Side-chain substitutions in a minibinder against a bacterial methyltransferase

The target is a putative methylated DNA-protein cysteine methyltransferase from bacteria.

Target sequence: MTTSMGEFRSRVLDLVARIPVGRVMTYGQLALLAGSAGNARQVGFIMQGLAESELPWQRVINAQGAISTYKVGFGETQRALLEAEGVSFDESGRCDLTRLQWWPDREDEQPALL

The starting design, an 83-residue minibinder, has this sequence: SEAEETLEEMERLLKEGKDEELFEVAWKVLIKKIRENPGNPAYAKKLSRYFFKIVRLVFEGTPESKEEAKIYMRKFAALLEKN

Predicted complex (target, then binder):
Amino acid sequence: MTTSMGEFRSRVLDLVARIPVGRVMTYGQLALLAGSAGNARQVGFIMQGLAESELPWQRVINAQGAISTYKVGFGETQRALLEAEGVSFDESGRCDLTRLQWWPDREDEQPALL
Amino acid sequence: SEAEETLEEMERLLKEGKDEELFEVAWKVLIKKIRENPGNPAYAKKLSRYFFKIVRLVFEGTPESKEEAKIYMRKFAALLEKN
Repeated sequence: MTTSMGEFRSRVLDLVARIPVGRVMTYGQLALLAGSAGNARQVGFIMQGLAESELPWQRVINAQGAISTYKVGFGETQRALLEAEGVSFDESGRCDLTRLQWWPDREDEQPALL
Repeated sequence: SEAEETLEEMERLLKEGKDEELFEVAWKVLIKKIRENPGNPAYAKKLSRYFFKIVRLVFEGTPESKEEAKIYMRKFAALLEKN
């Protein structure tokens, strides 16, 4: 199935809005679930455009469990926002994805469908 | 107060065209306040949104965007005072 860029962006935003406080998703995970596996770079561009919004862009990180943004104040602010949510980072700047990565379709972590 | 001092410093640095110093002052206070209020991600998020608006508007650098930046500097400072 071919997803238009507008539909892709919309699905990414919908998924991001659903990430629970204190949980994260990766760029590649979002690209896969939004219908364009391998399009993680476009997810990154979408997240950078959300810094002024209420959407929880801070909950999207790289596949190593680390923050990879370098714009003025962006990466350090992202870390601080996640720490305020109870996320911890180790000395190498990585959080524990085995505990924190959220999969909306998993039975034990699936949010209530409304 | 810390909020009043921060606002005065940001406005002075804006007038002097010292954008990087302005961003550093605002960012230091942002991170300090987030860390002083653990478990309050809604406060942290709102404060960060004002910070990023200030950064964008100052970076745009037009007279109109600088006036708008002052509005968000006041909102930022008011939010600092609440917590």

The site on the target combines helical residues (Ala51, Phe74, Glu76, Thr77, Ala80, Leu81 and Glu83 through Glu85) with loop residues (Val21, Glu52 through Gln58, Val72 and Gly73). Every structure and binding outcome here comes from computation rather than experiment. Each candidate carries one substitution in the binder and is compared with the baseline, the best design up to that point.

1. How does Phe52 to Leu affect binding strength? Predicted binding strength decreases. In the starting design, Phe52 on the binder's third helix rests against the target's Ala51, Trp57, Phe74 and Thr77. The leucine candidate cannot be placed reliably on the target, so it is only an inference that a smaller, nonaromatic side chain fills this patch less well.

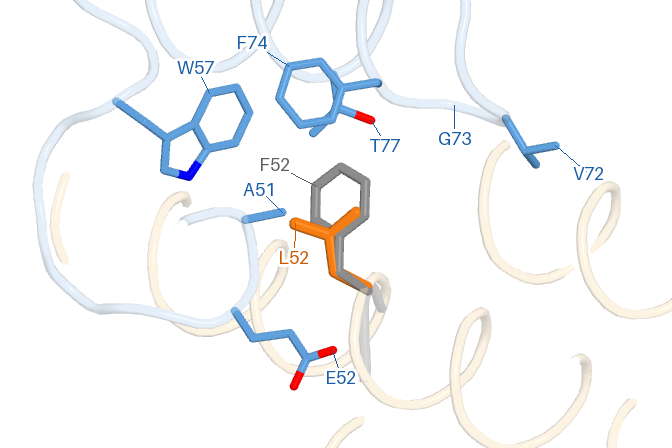
Phe52 to Leu, laid onto the earlier design's pose, with the old side chain gray, the new one orange and target residues including Ala51, Trp57, Phe74 and Thr77 blue. In every panel, a dashed line is a polar contact in that particular model; the text goes by what most predictions agree on, which may be fewer bonds.

2. What happens to affinity when Phe52 to Arg is introduced? Predicted affinity falls, and phenylalanine stays. No dependable bound arrangement emerges for this candidate. Arginine would bring a charge into the largely nonpolar patch around the target's Trp57 and Phe74, where it is probably costly to bury.

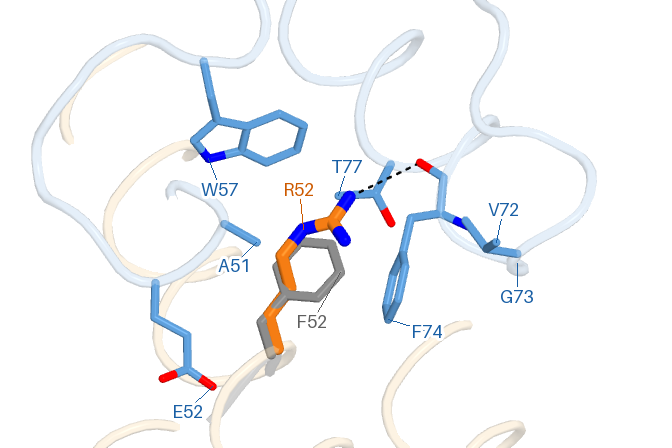
Phe52 to Arg, with target residues including Ala51, Trp57, Phe74 and Thr77.

3. Is Pro41 to Leu worth keeping for binding? Yes, modelled binding improves greatly, and this candidate becomes the baseline. Proline, early in the binder's third helix, touches the target's Ala84 and Glu85. Leucine keeps both and reaches the target's Val21, while binder Ile34 gains contact with target Leu81. The longer hydrophobic side chain plausibly buries more nonpolar surface.

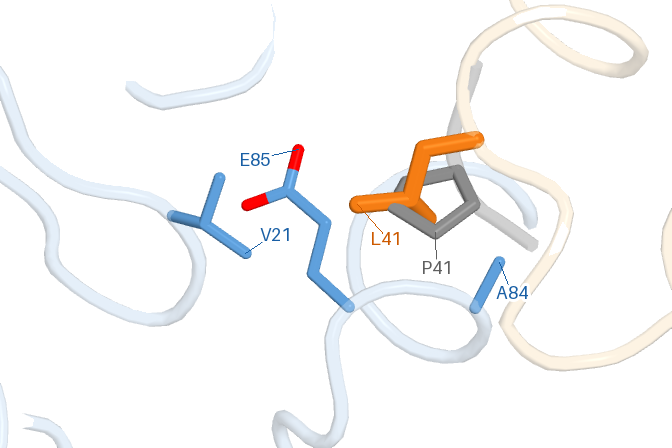
Pro41 to Leu, with the target's Val21, Ala84 and Glu85.

4. Is binding preserved, improved or reduced following Lys53 to Leu? It is predicted to be sharply reduced. Lys53, on the binder's third helix, lies against the target's Glu52 and forms a salt bridge with it. Leucine still touches that glutamate but cannot pair with its charge, which suggests that contact alone is not enough here.

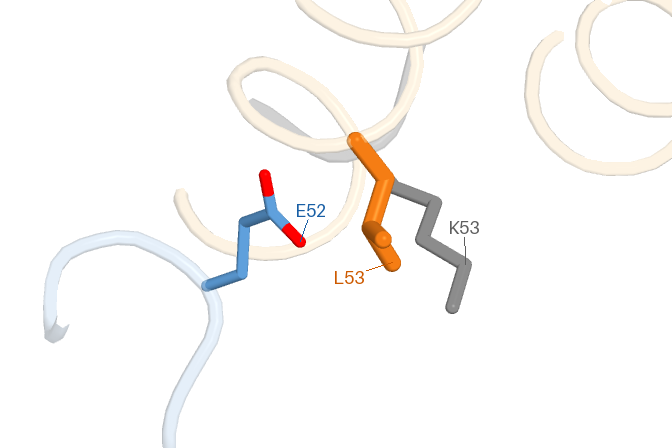
Lys53 to Leu, with the target's Glu52.

5. Would Phe52 to Asn strengthen the binder's grip? No, the computed grip is much weaker. The candidate has no trustworthy placement on the target. Short, polar asparagine seems a poor replacement for a ring that spans the target's Ala51, Trp57, Phe74 and Thr77.

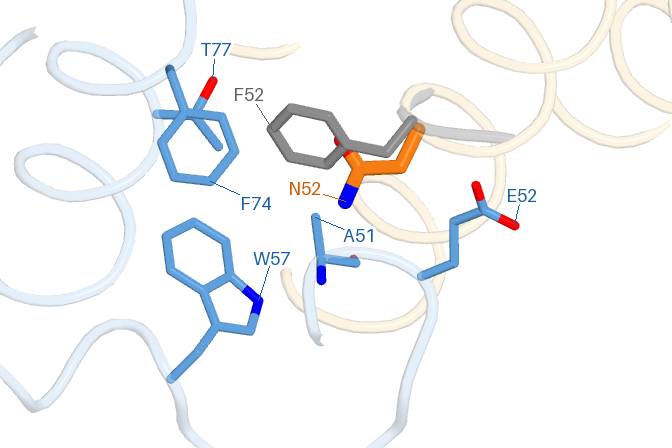
Phe52 to Asn, laid onto the earlier design's pose, with the target's Ala51, Glu52, Trp57, Phe74 and Thr77.

6. Does Phe52 to Tyr make the design bind better? No, it is expected to bind worse. Tyrosine keeps the contacts with the target's Ala51, Phe74 and Thr77 and adds hydrogen bonds to Thr77 and the backbone of Gly73, but it loses the target's Trp57. Accommodating the hydroxyl may shift the ring, at a cost the new bonds do not repay.

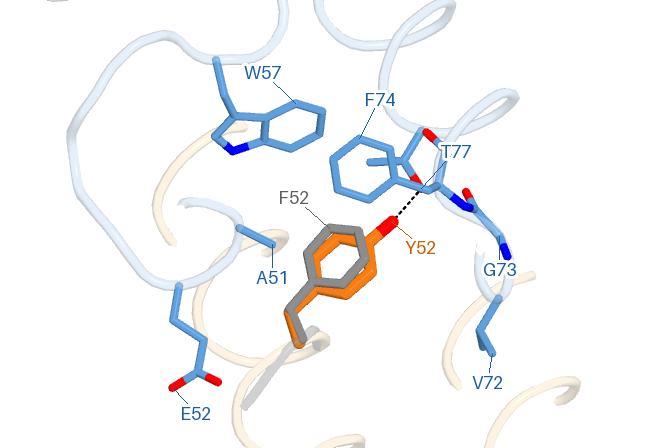
Phe52 to Tyr, with target residues including Trp57, Gly73, Phe74 and Thr77.

7. What is the impact of Arg56 to Gln on binding strength? Computed binding strength decreases steeply. Arg56, on the binder's third helix, contacts the target's Glu52 and makes a salt bridge with it. Neutral glutamine cannot supply that pairing, a likely cause, although this candidate's position on the target is too uncertain to show its contacts.

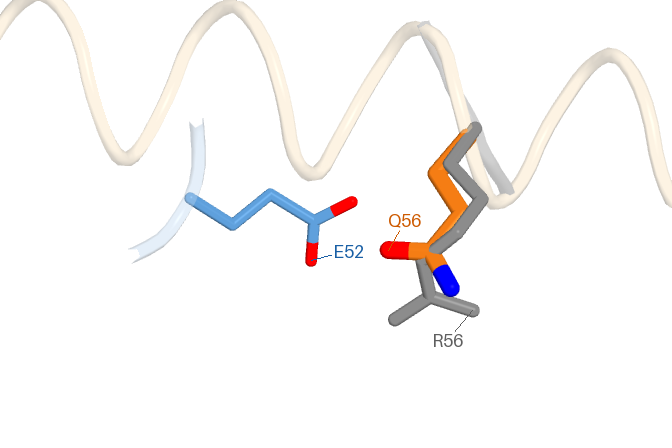
Arg56 to Gln, laid onto the earlier design's pose, with the target's Glu52.

8. What happens to affinity with Ile31 to Leu? Predicted affinity holds about steady, and the baseline keeps isoleucine. From the binder's second helix, Ile31 leans on the target's Thr77 and Ala80, whereas leucine meets the target's Glu76 instead. The two similar side chains appear to offer comparable packing.

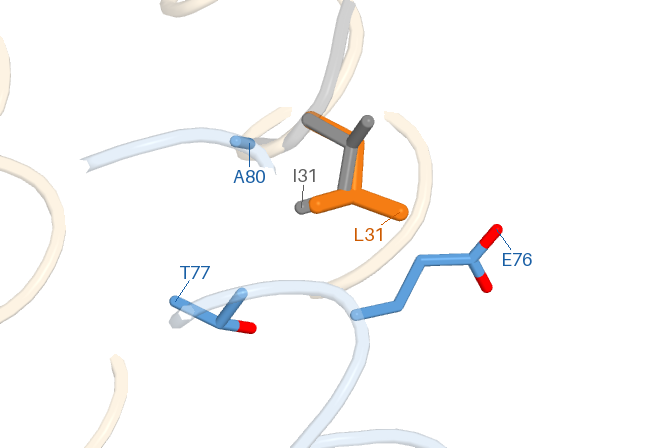
Ile31 to Leu, with the target's Glu76, Thr77 and Ala80.

9. If Leu41 to Asn were adopted, would it be worth keeping? No, predicted binding declines severely. Leucine covers the target's Val21, Ala84 and Glu85, while the asparagine candidate yields no reliable complex. The side chains are similar in size, so lost hydrophobic character is the likelier explanation.

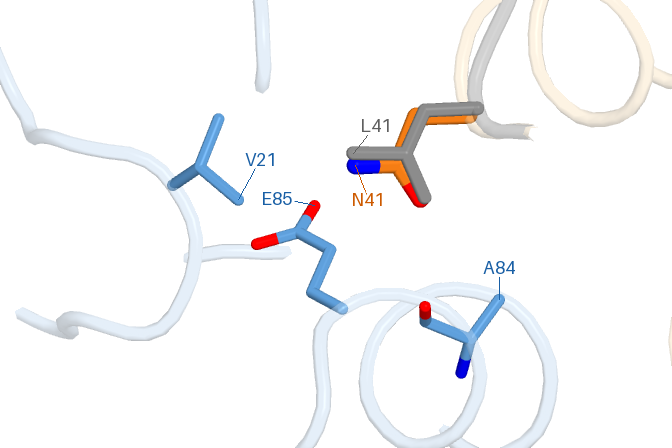
Leu41 to Asn, laid onto the earlier design's pose, with the target's Val21, Ala84 and Glu85.

10. Does Lys45 to Leu preserve, improve or reduce binding? Modelled binding is greatly reduced. Lys45, on the binder's third helix, lies along the target's Glu54 and hydrogen bonds to Gln58 and the Leu55 backbone in the same loop. Leucine touches only the target's Leu81, and binder Arg49 also loses its hydrogen bond to the backbone of target Glu52. Lysine seems to anchor the helix to this loop.

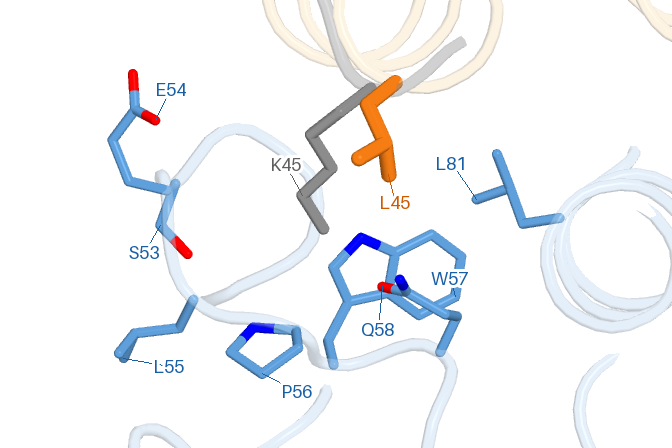
Lys45 to Leu, with the target's Ser53 through Gln58 and Leu81.

11. Would Gly39 to Ser tighten the hold on the target? No, the predicted hold is far weaker. Gly39, in the loop before the binder's third helix, makes a hydrogen bond between its own backbone and that of the target's Ala84. Serine keeps no consistent target contact, perhaps because the loop needs a shape that glycine adopts more easily.

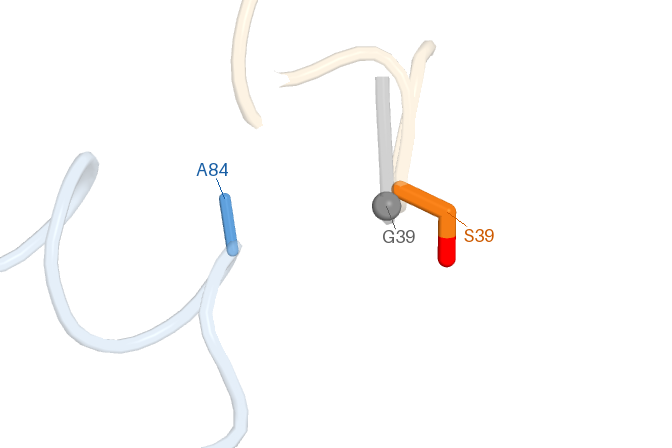
Gly39 to Ser, with the target's Ala84.

12. Does Glu20 to Gly give better binding? No, computed binding is much worse. Glu20, on the binder's second helix, has no lasting contact with the target, and the glycine candidate cannot be positioned with confidence. Contacts do not explain this result, though glycine may destabilize the helix.

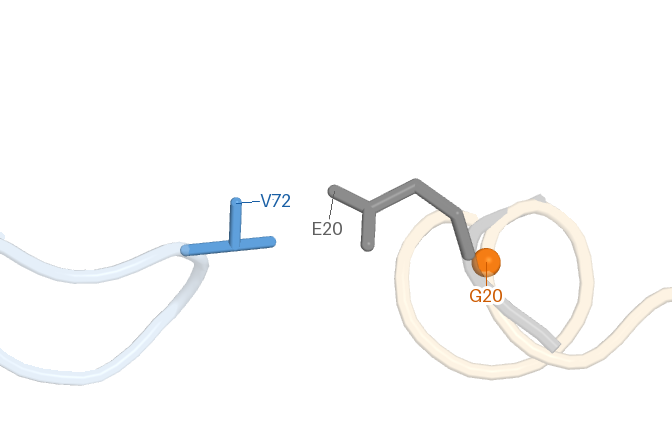
Glu20 to Gly, with the target's Val72.

13. How does Trp27 to Thr affect binding strength? Predicted binding strength increases greatly, and this candidate, which also carries Leu41, becomes the baseline. Before the substitution, Trp27 on the binder's second helix sits against the target's Gly73 and Glu76 and hydrogen bonds to that glycine's backbone. Threonine only grazes those residues, and binder Ile31 and Ile34 lose contact with target Thr77 and Leu81, respectively. These losses do not account for the gain; possibly removing the bulky ring lets the rest of the binder settle better.

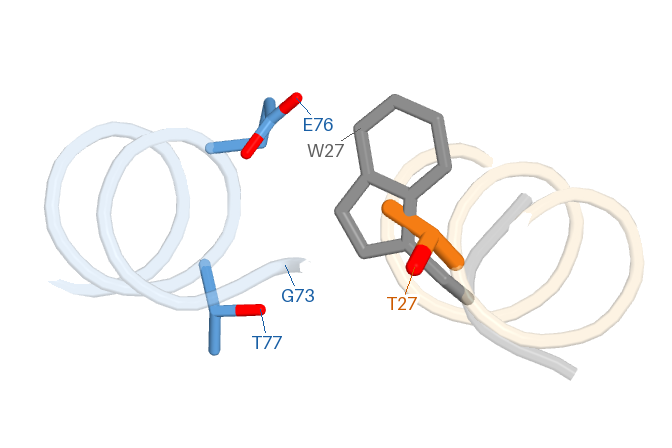
Trp27 to Thr, with the target's Gly73, Glu76 and Thr77.

14. What happens to affinity when Arg56 to Gln enters this new baseline? Modelled affinity falls sharply. Glutamine replaces the salt bridge to the target's Glu52 with a hydrogen bond. Binder Lys53 also stops packing against that glutamate, and binder Phe51 loses target Gly73. A neutral hydrogen bond appears unable to stand in for the charge pair.

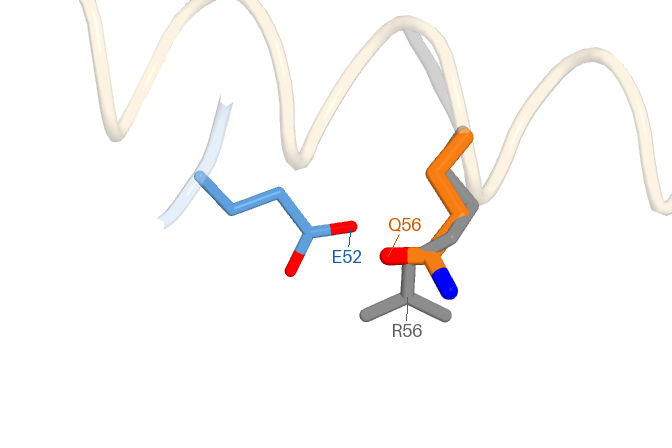
Arg56 to Gln, with the target's Glu52.

15. Would Arg56 to Met be worth adopting? No, predicted binding declines. Methionine stays against the target's Glu52 without a salt bridge, and binder Thr27 gains firmer contact with target Gly73. The retained packing may explain why the loss is smaller than with glutamine, but the charge still seems to matter.

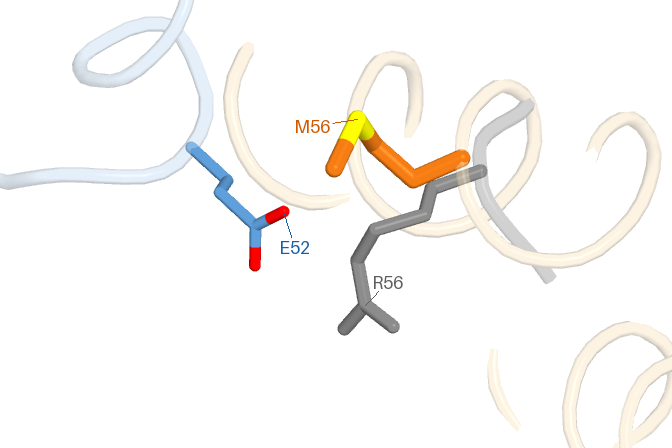
Arg56 to Met, with the target's Glu52.

16. Is binding preserved, improved or reduced after Leu41 to Gln? It is predicted to be reduced. Glutamine still touches the target's Val21 and Glu85, and trades packing against target Ala84 for a hydrogen bond to its backbone. Binder Phe23 moves from target Val72 to Phe74, and binder Ile31 and Ile34 regain target Thr77 and Leu81. However, binder Lys45 loses its hydrogen bond to target Gln58, and binder Phe51 loses target Gly73. The polar side chain may seat the whole binder less favorably.

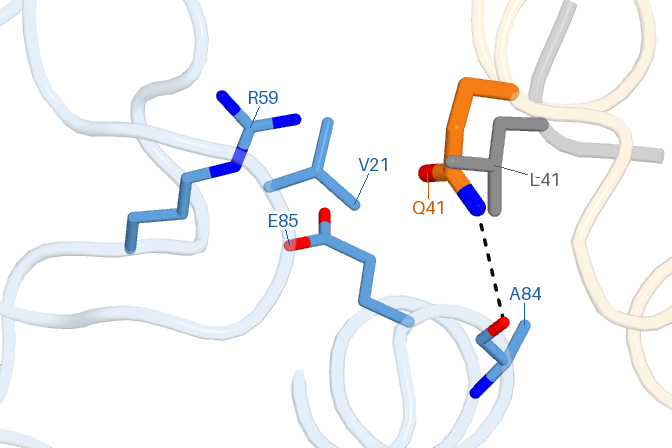
Leu41 to Gln, with the target's Val21, Arg59, Ala84 and Glu85.

The best design overall is candidate 13, which carries Pro41 to Leu and Trp27 to Thr. It is predicted to bind far better than the starting design, and its interface is modelled with confidence.

Final sequence: SEAEETLEEMERLLKEGKDEELFEVATKVLIKKIRENPGNLAYAKKLSRYFFKIVRLVFEGTPESKEEAKIYMRKFAALLEKN

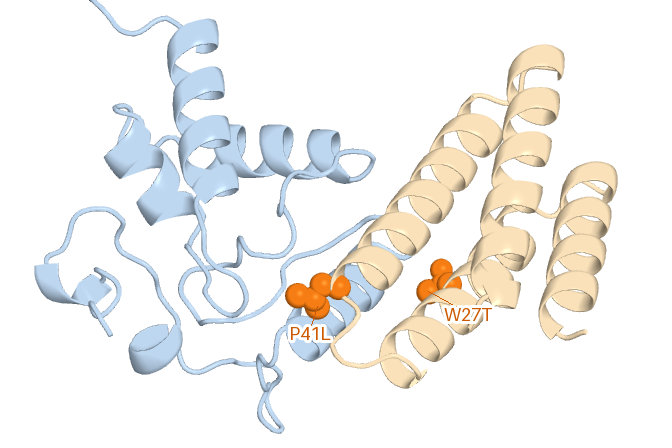
The whole final complex, with the target pale blue, the binder pale orange and the changed side chains, Thr27 and Leu41, as orange spheres.

The predictions favor a binder whose third helix combines nonpolar packing with positive charge. Binder Phe52 suits the patch around the target's Trp57 and Phe74 better than leucine, arginine, asparagine or tyrosine. Binder Leu41 suits the target's Val21 and Ala84 better than proline or either amide. Along the same helix, Lys45 and Arg49 engage the target loop from Glu52 to Gln58, while the binder's Lys53 and Arg56 pair with target Glu52.

On the binder's second helix, the predictions favor threonine over tryptophan at position 27 and accept isoleucine or leucine at 31. Binder Phe23, Leu30 and Ile34 add packing, and binder Arg35 pairs with target Glu83, though these, like Arg49, are untested by substitution. The predictions argue against removing the positive charge at binder positions 45, 53 or 56, trading nonpolar packing for hydrogen bonds at 41 or 52, and placing serine at 39 or glycine at 20.